# Side-chain swaps in a minibinder for a putative cysteine synthase

The target is a putative cysteine synthase from Sinorhizobium fredii.

Target sequence: MLHTTVTQLIGQTPVMSIDVPGRNATLVLKIEKNNPGGSMKDRMARSMVIAALQDGRLPPGGTIVESSSGNTGTGLALAALEFGLRFIAVVDHHAAPDKIRMMRALGAEIRYVEGDFREDEVAVVERQRLAAQLGAQLPGALFMNQSDNPANPEGYTGLVDELVAQLPDGIDAFVGCVGTGGSMTGISQRLKRNNPAVRTIAVEPAGSIVFGKPGHPYYQSGTGTPAGDEVGKVLDYGCIDEGVQVTDTQAFETARYIARRKGLLVGGSTGGAIYKALEFIGAGKLTGTVVTTVADGGEKYLGTIFDEEWMAKRRLLDPAIAAQLDGWLFGKARAA

Starting binder sequence: SPEELFRQAYKYLLMGRFEEALKILEEVVKINPDHPRALYNIAVVHFWQGNTEKSIETFERAIEVDPSNVLYWAWLAFLLYRTGRPEEARKVLEEGLQRFPESERLKELLERLKKE

A model of the two together, with the target as the first chain:
Amino acid sequence: MLHTTVTQLIGQTPVMSIDVPGRNATLVLKIEKNNPGGSMKDRMARSMVIAALQDGRLPPGGTIVESSSGNTGTGLALAALEFGLRFIAVVDHHAAPDKIRMMRALGAEIRYVEGDFREDEVAVVERQRLAAQLGAQLPGALFMNQSDNPANPEGYTGLVDELVAQLPDGIDAFVGCVGTGGSMTGISQRLKRNNPAVRTIAVEPAGSIVFGKPGHPYYQSGTGTPAGDEVGKVLDYGCIDEGVQVTDTQAFETARYIARRKGLLVGGSTGGAIYKALEFIGAGKLTGTVVTTVADGGEKYLGTIFDEEWMAKRRLLDPAIAAQLDGWLFGKARAA
Amino acid sequence: SPEELFRQAYKYLLMGRFEEALKILEEVVKINPDHPRALYNIAVVHFWQGNTEKSIETFERAIEVDPSNVLYWAWLAFLLYRTGRPEEARKVLEEGLQRFPESERLKELLERLKKE
Repeated sequence: MLHTTVTQLIGQTPVMSIDVPGRNATLVLKIEKNNPGGSMKDRMARSMVIAALQDGRLPPGGTIVESSSGNTGTGLALAALEFGLRFIAVVDHHAAPDKIRMMRALGAEIRYVEGDFREDEVAVVERQRLAAQLGAQLPGALFMNQSDNPANPEGYTGLVDELVAQLPDGIDAFVGCVGTGGSMTGISQRLKRNNPAVRTIAVEPAGSIVFGKPGHPYYQSGTGTPAGDEVGKVLDYGCIDEGVQVTDTQAFETARYIARRKGLLVGGSTGGAIYKALEFIGAGKLTGTVVTTVADGGEKYLGTIFDEEWMAKRRLLDPAIAAQLDGWLFGKARAA
Repeated sequence: SPEELFRQAYKYLLMGRFEEALKILEEVVKINPDHPRALYNIAVVHFWQGNTEKSIETFERAIEVDPSNVLYWAWLAFLLYRTGRPEEARKVLEEGLQRFPESERLKELLERLKKE
């Protein structure tokens, strides 16, 4: 089809398989990095903006506001351009400069919170408070509020419809990252409506508090709920069969492994989801068709995950991870 | 029913499946030409698809059907302005403000036009 707008390019993303024949399983990667904003968040950003315009909460030429310096911010900047809106991204001074530049290139207006904040608690709360304040006080403005916006998980129903069409033999499990809970909820609810037996496994960083574990700092971006933040209200624990943690080392070494062995540059959260999917497959806990998403691309992490010095300084390198992955994928040691 | 069809179309809209949504919305209008928001959604979807002239025509139709909805006037003026027709946008805003003299949105749009 010939599309005329960028938001029409969101979705209809390809799938890629990695067979695990010794384990009676196939790992299927839904390539969400192929969305025009570079991540699966494009789907929820479009959904939230459409919902607000359709129900009149957001007037034409209005302003959307959100607390994000990551993939949601990029998706909303793209949507705002497309739908003729202004976008104010509320960030703190820990935001990566390249992520700020990306949003500015898409026309976003950047608003910094004031004050000296701890990384994990006070800045997040203050960013959300300022975003809500701006949405309430500026004429024609609306705080999108992704963590409590039902249009967030609703934005992922199309992803599942695509998966069902792409995988006519069925889907036995979904292994997904959990941040706000939007994608995990939207995908899991839709999959279980189609097949109640589907296994749904949510992956969070070690140090994330989504499943009640103690909080501590972690390097994985765009996933988890850090200490001091609230678990997203859109998360439906009832559609998740199991919540598990993945370390930064496991996630990042897996992203590096997939790049070297499959030529696919994936982000850190994707590395974590792939690691856990293969661990479950290797342990015999999952068989058949196991789906995960490539939520964003590794191109955003060339200065971190794919930088040997950056990884080494943070003690994140572990060559044993590649050996584990070889054992799960091939069942034999790969000759050096 | 038209309401069930509208809810189905809305789900397609959230997925960005605009052609499928439009097909259903047009059925809603055939059954109920005065359906709340059906013409509005058709017009907005045409704008999102880059079908600017069709969007404008549909908002003009929406105003004919229901001239009391300030949002239709705001959208029509916004579309005319965004597509390089500022004199027509100003005329729509002035006519809208005669009907809705207290509309902050129409006043705000008119002020933005004066700056450009």

Every structure and binding outcome here is predicted, and none has been measured.

## The surface from target Leu53 to Pro60

The first mutant is p.Tyr40His/p.Ala74Tyr/p.Trp75Leu, and computed binding stays about level with the starting design, our initial reference. Binder His40 keeps the tyrosine's hydrogen bond to the backbone of target Leu53 and adds one to that of Gln54. Binder positions 74 and 75 move their packing from target Pro60 to Pro59. The whole pose shifts, and binder Asn41 loses its bond to target Gln54, so gains and losses may cancel. The swaps are dropped.

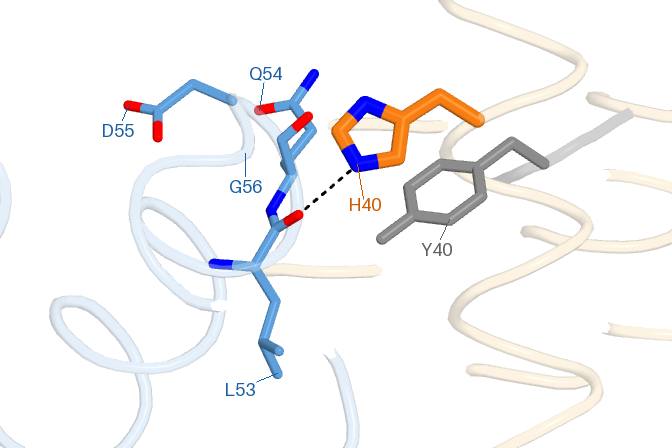
The p.Tyr40His swap, old side chain in gray and new in orange, with target Leu53, Gln54, Asp55 and Gly56 in blue. Each close-up shows one of several predicted models, with close polar atoms joined by dashes; some don't hold up in repeat predictions, and the text doesn't count them.

With p.Ile24Arg/p.Ile31Glu/p.Val44Phe, computed binding goes up, and this mutant becomes the reference. In the binder's third helix, Val44 only grazes target Gln54, whereas Phe44 lies against both Leu53 and Gln54. Binder Trp75 also gains contact with target Leu53. Better packing is a plausible cause, but the two new charges on the second helix could contribute, even without a steady target contact.

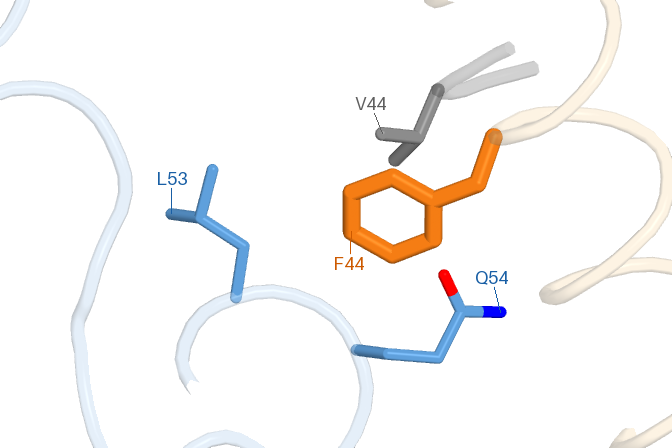
The p.Val44Phe swap beside target Leu53 and Gln54.

Computed binding hardly moves for p.Phe44Leu/p.Leu71Val, so the reference stands. Binder Leu44 only brushes target Leu53 and Gln54, and Val71, like the leucine it replaces, scarcely reaches target Gly56. The ring's extra packing therefore looks dispensable.

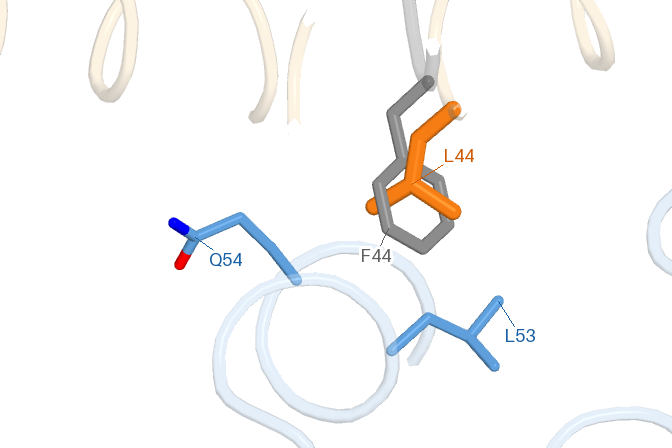
The p.Phe44Leu swap with target Leu53 and Gln54.

The single swap p.Ala74Val leaves computed binding about the same and is not kept. Either side chain, on the binder's fifth helix, rests on target Pro60. A few contacts come and go elsewhere, and the added bulk seems merely tolerated.

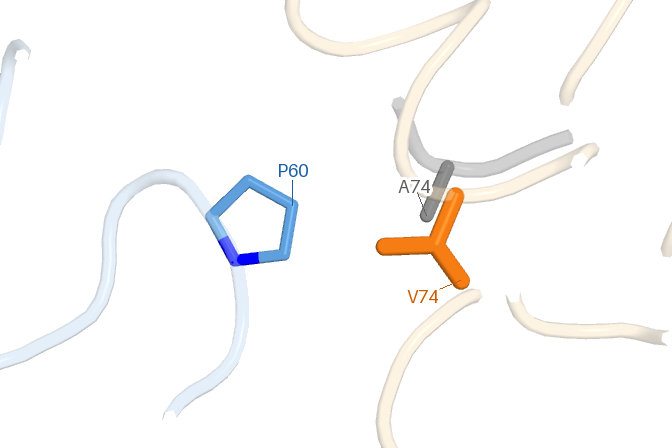
The p.Ala74Val swap next to target Pro60.

Next is p.Phe44Ile, for which computed binding goes down, and the reference keeps its phenylalanine. Binder Ile44 has no steady hold on target Leu53 or Gln54. Lost packing is an incomplete explanation, since leucine gives up much of it at no apparent cost. Shape may matter more: isoleucine and valine branch at the beta carbon, which restricts them in a helix, while leucine and phenylalanine branch farther out.

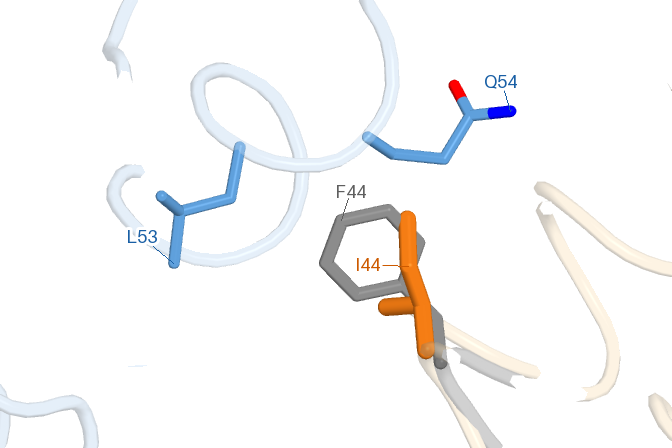
The p.Phe44Ile swap with target Leu53 and Gln54.

## The edges at target Asp161 and Asp55

For p.Met15Arg/p.Phe44Leu/p.Leu113Arg, computed binding goes up, and all three swaps enter the reference. On the binder's first helix, Met15 lies against target Thr157 and Gly158. Arg15 keeps the Gly158 contact and the backbone hydrogen bond to target Arg46, while adding a hydrogen bond to Thr157 and a salt bridge to Asp161. These may outweigh repulsion from nearby target Arg190, though the swap is not tested alone. Binder Leu44 again makes only glancing contact, and position 113 has no steady partner before or after.

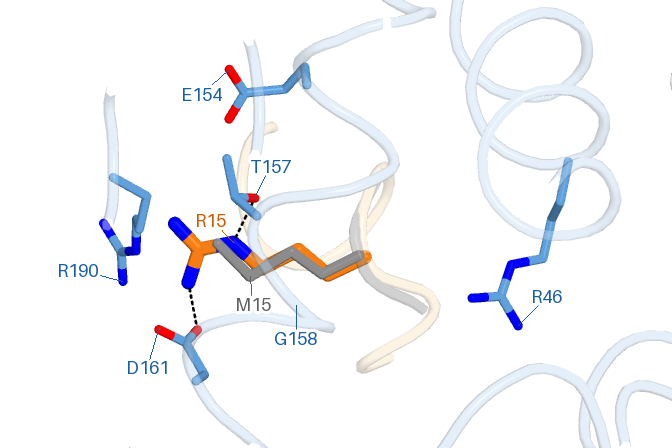
The p.Met15Arg swap among target Arg46, Glu154, Thr157, Gly158, Asp161 and Arg190.

The mutant p.Arg15Met/p.Arg17Lys/p.Arg113Leu holds computed binding roughly steady and is set aside. Binder Met15 gives up the salt bridge to target Asp161, but Lys17, in the adjoining binder loop, forms one where Arg17 hardly reaches. One bridge may be standing in for the other.

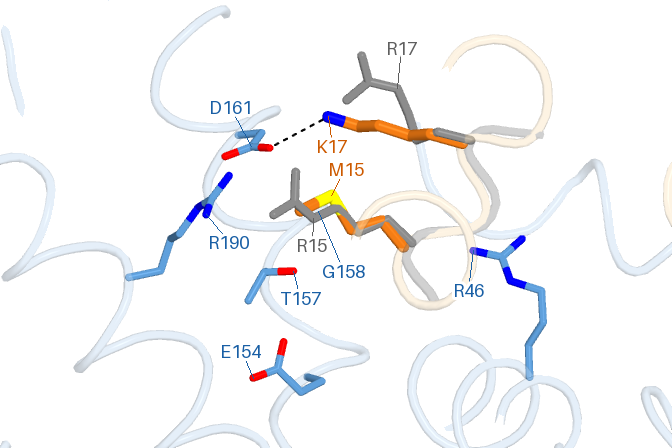
The p.Arg15Met/p.Arg17Lys swaps with target Arg46, Glu154, Thr157, Gly158, Asp161 and Arg190.

With p.Arg15Met/p.Leu71Arg/p.Arg113Leu, computed binding goes up slightly, giving a new reference. Binder Leu71 only skims target Gly56 and Pro60, whereas Arg71 settles on Gly56 and hydrogen-bonds to the backbone of Asp55. A long hydrogen-bond donor suits the free carbonyls at the end of a helix, which may explain the small gain. Meanwhile binder Arg17 takes over the bridge to target Asp161 as position 15 returns to methionine.

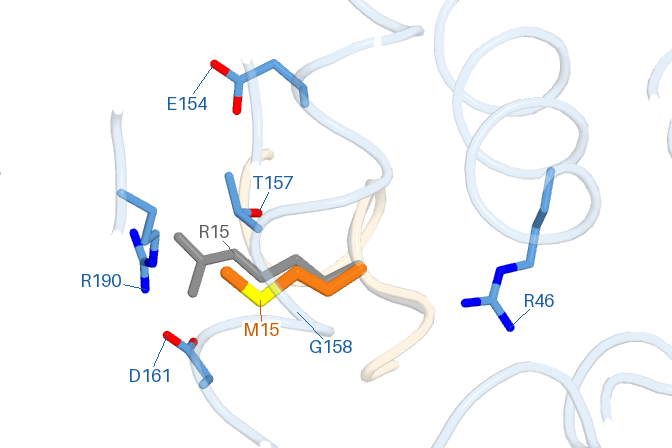
The p.Arg15Met swap facing target Arg46, Glu154, Thr157, Gly158, Asp161 and Arg190.

Computed binding is essentially unchanged by p.Leu14Tyr/p.Arg71Leu, and the reference stays. Binder Leu14 sits against target Ser47, Ala51 and Glu154, while Tyr14 covers target Ile50 and Ala51 and hydrogen-bonds to Gln54. Binder Leu71 loses the bond to target Asp55, a loss that the tyrosine may offset.

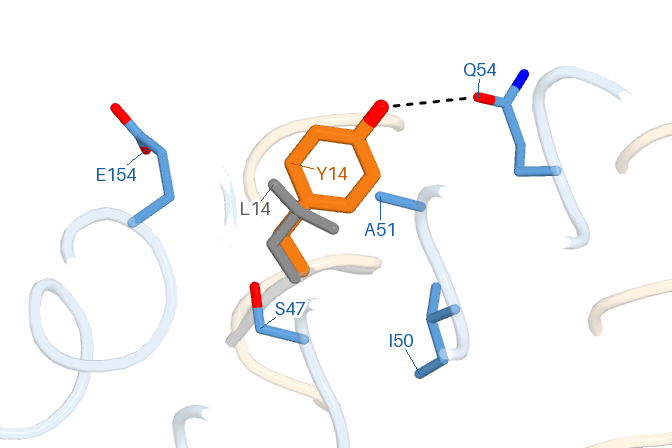
The p.Leu14Tyr swap with target Ser47, Ile50, Ala51, Gln54 and Glu154.

In p.Thr58Leu/p.Arg71Leu, computed binding goes down slightly, so neither swap is kept. Position 58, on the binder's fourth helix, has no steady target contact with either residue. Binder Leu71 still meets target Gly56, but its side chain cannot bond to the Asp55 backbone. This fits a modest benefit from arginine, although an effect of Leu58 within the binder cannot be excluded.

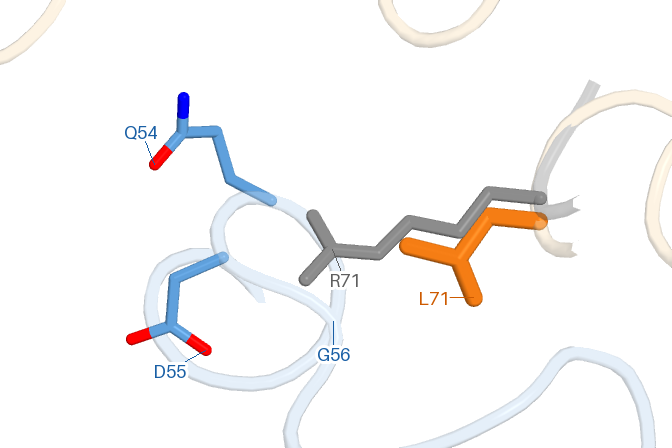
The p.Arg71Leu swap near target Gln54, Asp55 and Gly56.

## Target Phe83 and the Pro60 loop

The pair p.Arg71Leu/p.Phe78Tyr sends computed binding down and is discarded. Binder Tyr78 keeps the phenylalanine's packing on target Pro60 and Gly61, but hydrogen-bonds to the Gly84 backbone instead of packing there. The bond from binder position 71 disappears, as do the contacts of binder Phe47 with target Phe83 and binder Gln49 with target Thr4. Since the other mutants that remove Arg71 lose little or nothing, accommodating the hydroxyl probably carries its own cost.

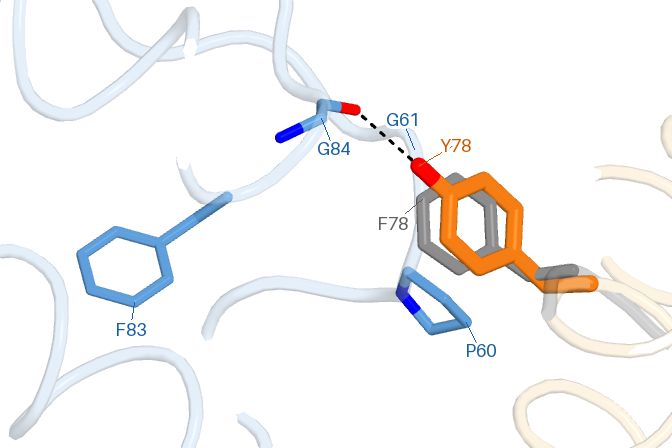
The p.Phe78Tyr swap with target Pro60, Gly61, Phe83 and Gly84.

For p.Lys11Arg/p.Trp48Phe/p.Leu109Tyr, computed binding goes up, and the mutant takes over as reference. Binder Phe48 keeps the tryptophan's contacts with target Ile50 and Phe83 and adds Leu53, suggesting that the smaller ring fits this hydrophobic patch well. On the binder's seventh helix, Leu109 has no steady partner, but Tyr109 lies on target Pro60 and bonds to its backbone. Against that, binder position 11 loses its salt bridge to target Glu154, and binder Arg112 its bond to target Gly61. The credit cannot be divided among the swaps.

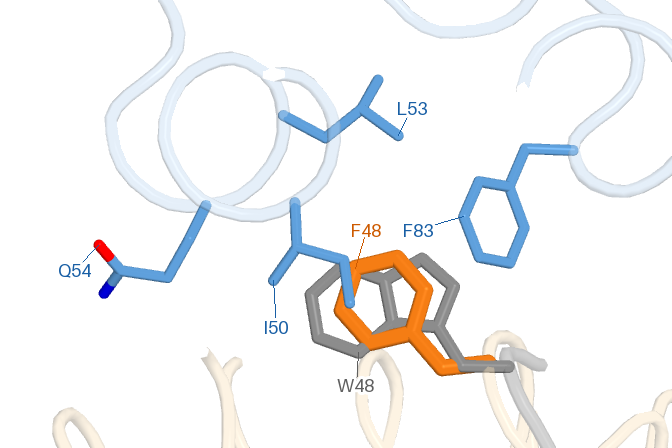
The p.Trp48Phe swap among target Ile50, Leu53, Gln54 and Phe83.

With p.Ala74Phe/p.Arg105Trp, computed binding stays much the same, and the reference is retained. Binder Phe74 contacts target Pro60 just as alanine does. Binder Trp105 keeps the arginine's contact with target Pro59 and spreads onto Gly61, Gly62, Pro139 and Gly140. However, binder Tyr109 lets go of target Pro60, while the polar contacts from binder positions 11 and 112 return. The large rings appear to trade one set of interactions for another.

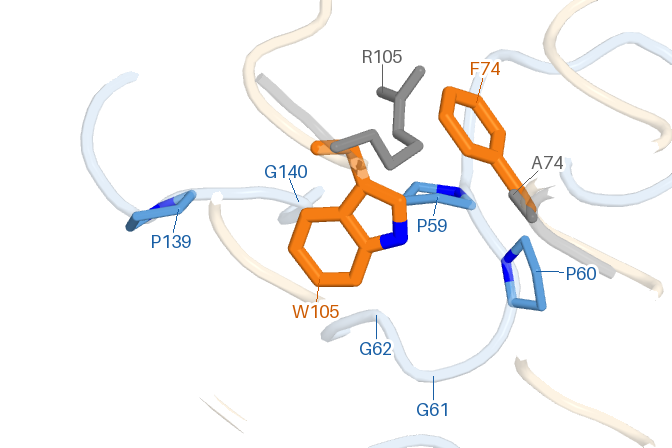
The p.Ala74Phe/p.Arg105Trp swaps with target Pro59, Pro60, Gly61, Gly62, Pro139 and Gly140.

The swap p.Arg82Tyr makes no appreciable difference to computed binding and is not adopted. Binder Arg82 only grazes target Glu82 and Gly84, whereas the tyrosine hydrogen-bonds to the backbone of target Glu82. Binder Arg11 and Arg112 pick up their polar partners here too, and binder Arg71 loses its packing on target Gly56. The contacts do not explain why the added bonds bring no gain.

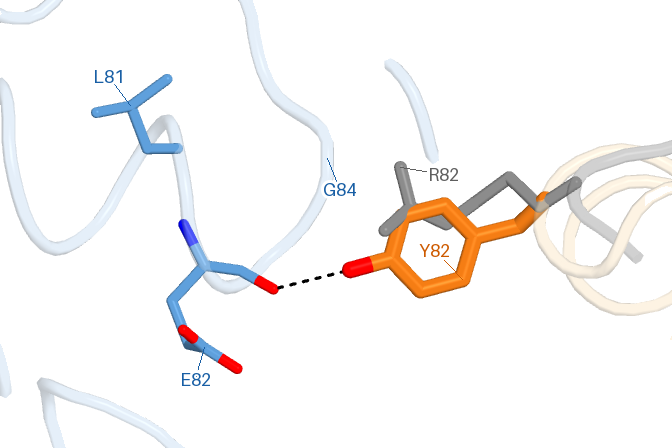
The p.Arg82Tyr swap beside target Leu81, Glu82 and Gly84.

## The whole interface

The best design overall is the reference established by p.Lys11Arg/p.Trp48Phe/p.Leu109Tyr. It differs from the start by p.Lys11Arg/p.Ile24Arg/p.Ile31Glu/p.Val44Leu/p.Trp48Phe/p.Leu71Arg/p.Leu109Tyr. Its computed binding is far above that of the starting design, and its interface is predicted with confidence.

Final binder sequence: SPEELFRQAYRYLLMGRFEEALKRLEEVVKENPDHPRALYNIALVHFFQGNTEKSIETFERAIEVDPSNVRYWAWLAFLLYRTGRPEEARKVLEEGLQRFPESERLKEYLERLKKE

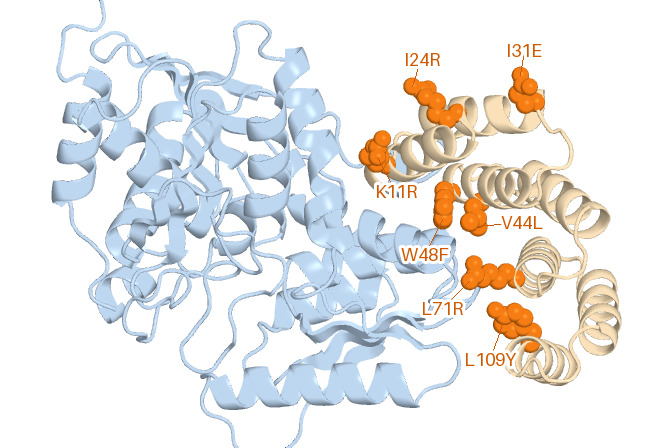
The final complex, with the target in pale blue, the binder in pale orange and side chains that differ from the start as orange spheres.

The predictions favor a hydrophobic center over target Ile50, Leu53 and Phe83, supplied by binder Leu14, Phe18, Phe47, Phe48 and Trp75. Beside it, binder Tyr10, Tyr40 and Asn41 surround target Gln54, with leucine or phenylalanine preferred at binder position 44. Target Pro60 is cradled by binder Ala74, Trp75, Phe78 and Tyr109, although the evidence for Tyr109, like that for Phe48, comes from a combined mutant.

At the edges, the favored designs place a positive side chain at binder position 15 or 17 opposite target Asp161, and seem to gain a little from binder Arg71 bonding to the backbone of target Asp55. Larger rings at binder positions 74 and 105, or tyrosine at 82, bring no net predicted benefit. The choices to avoid, on these predictions, are a beta-branched residue at binder position 44 and probably tyrosine at 78.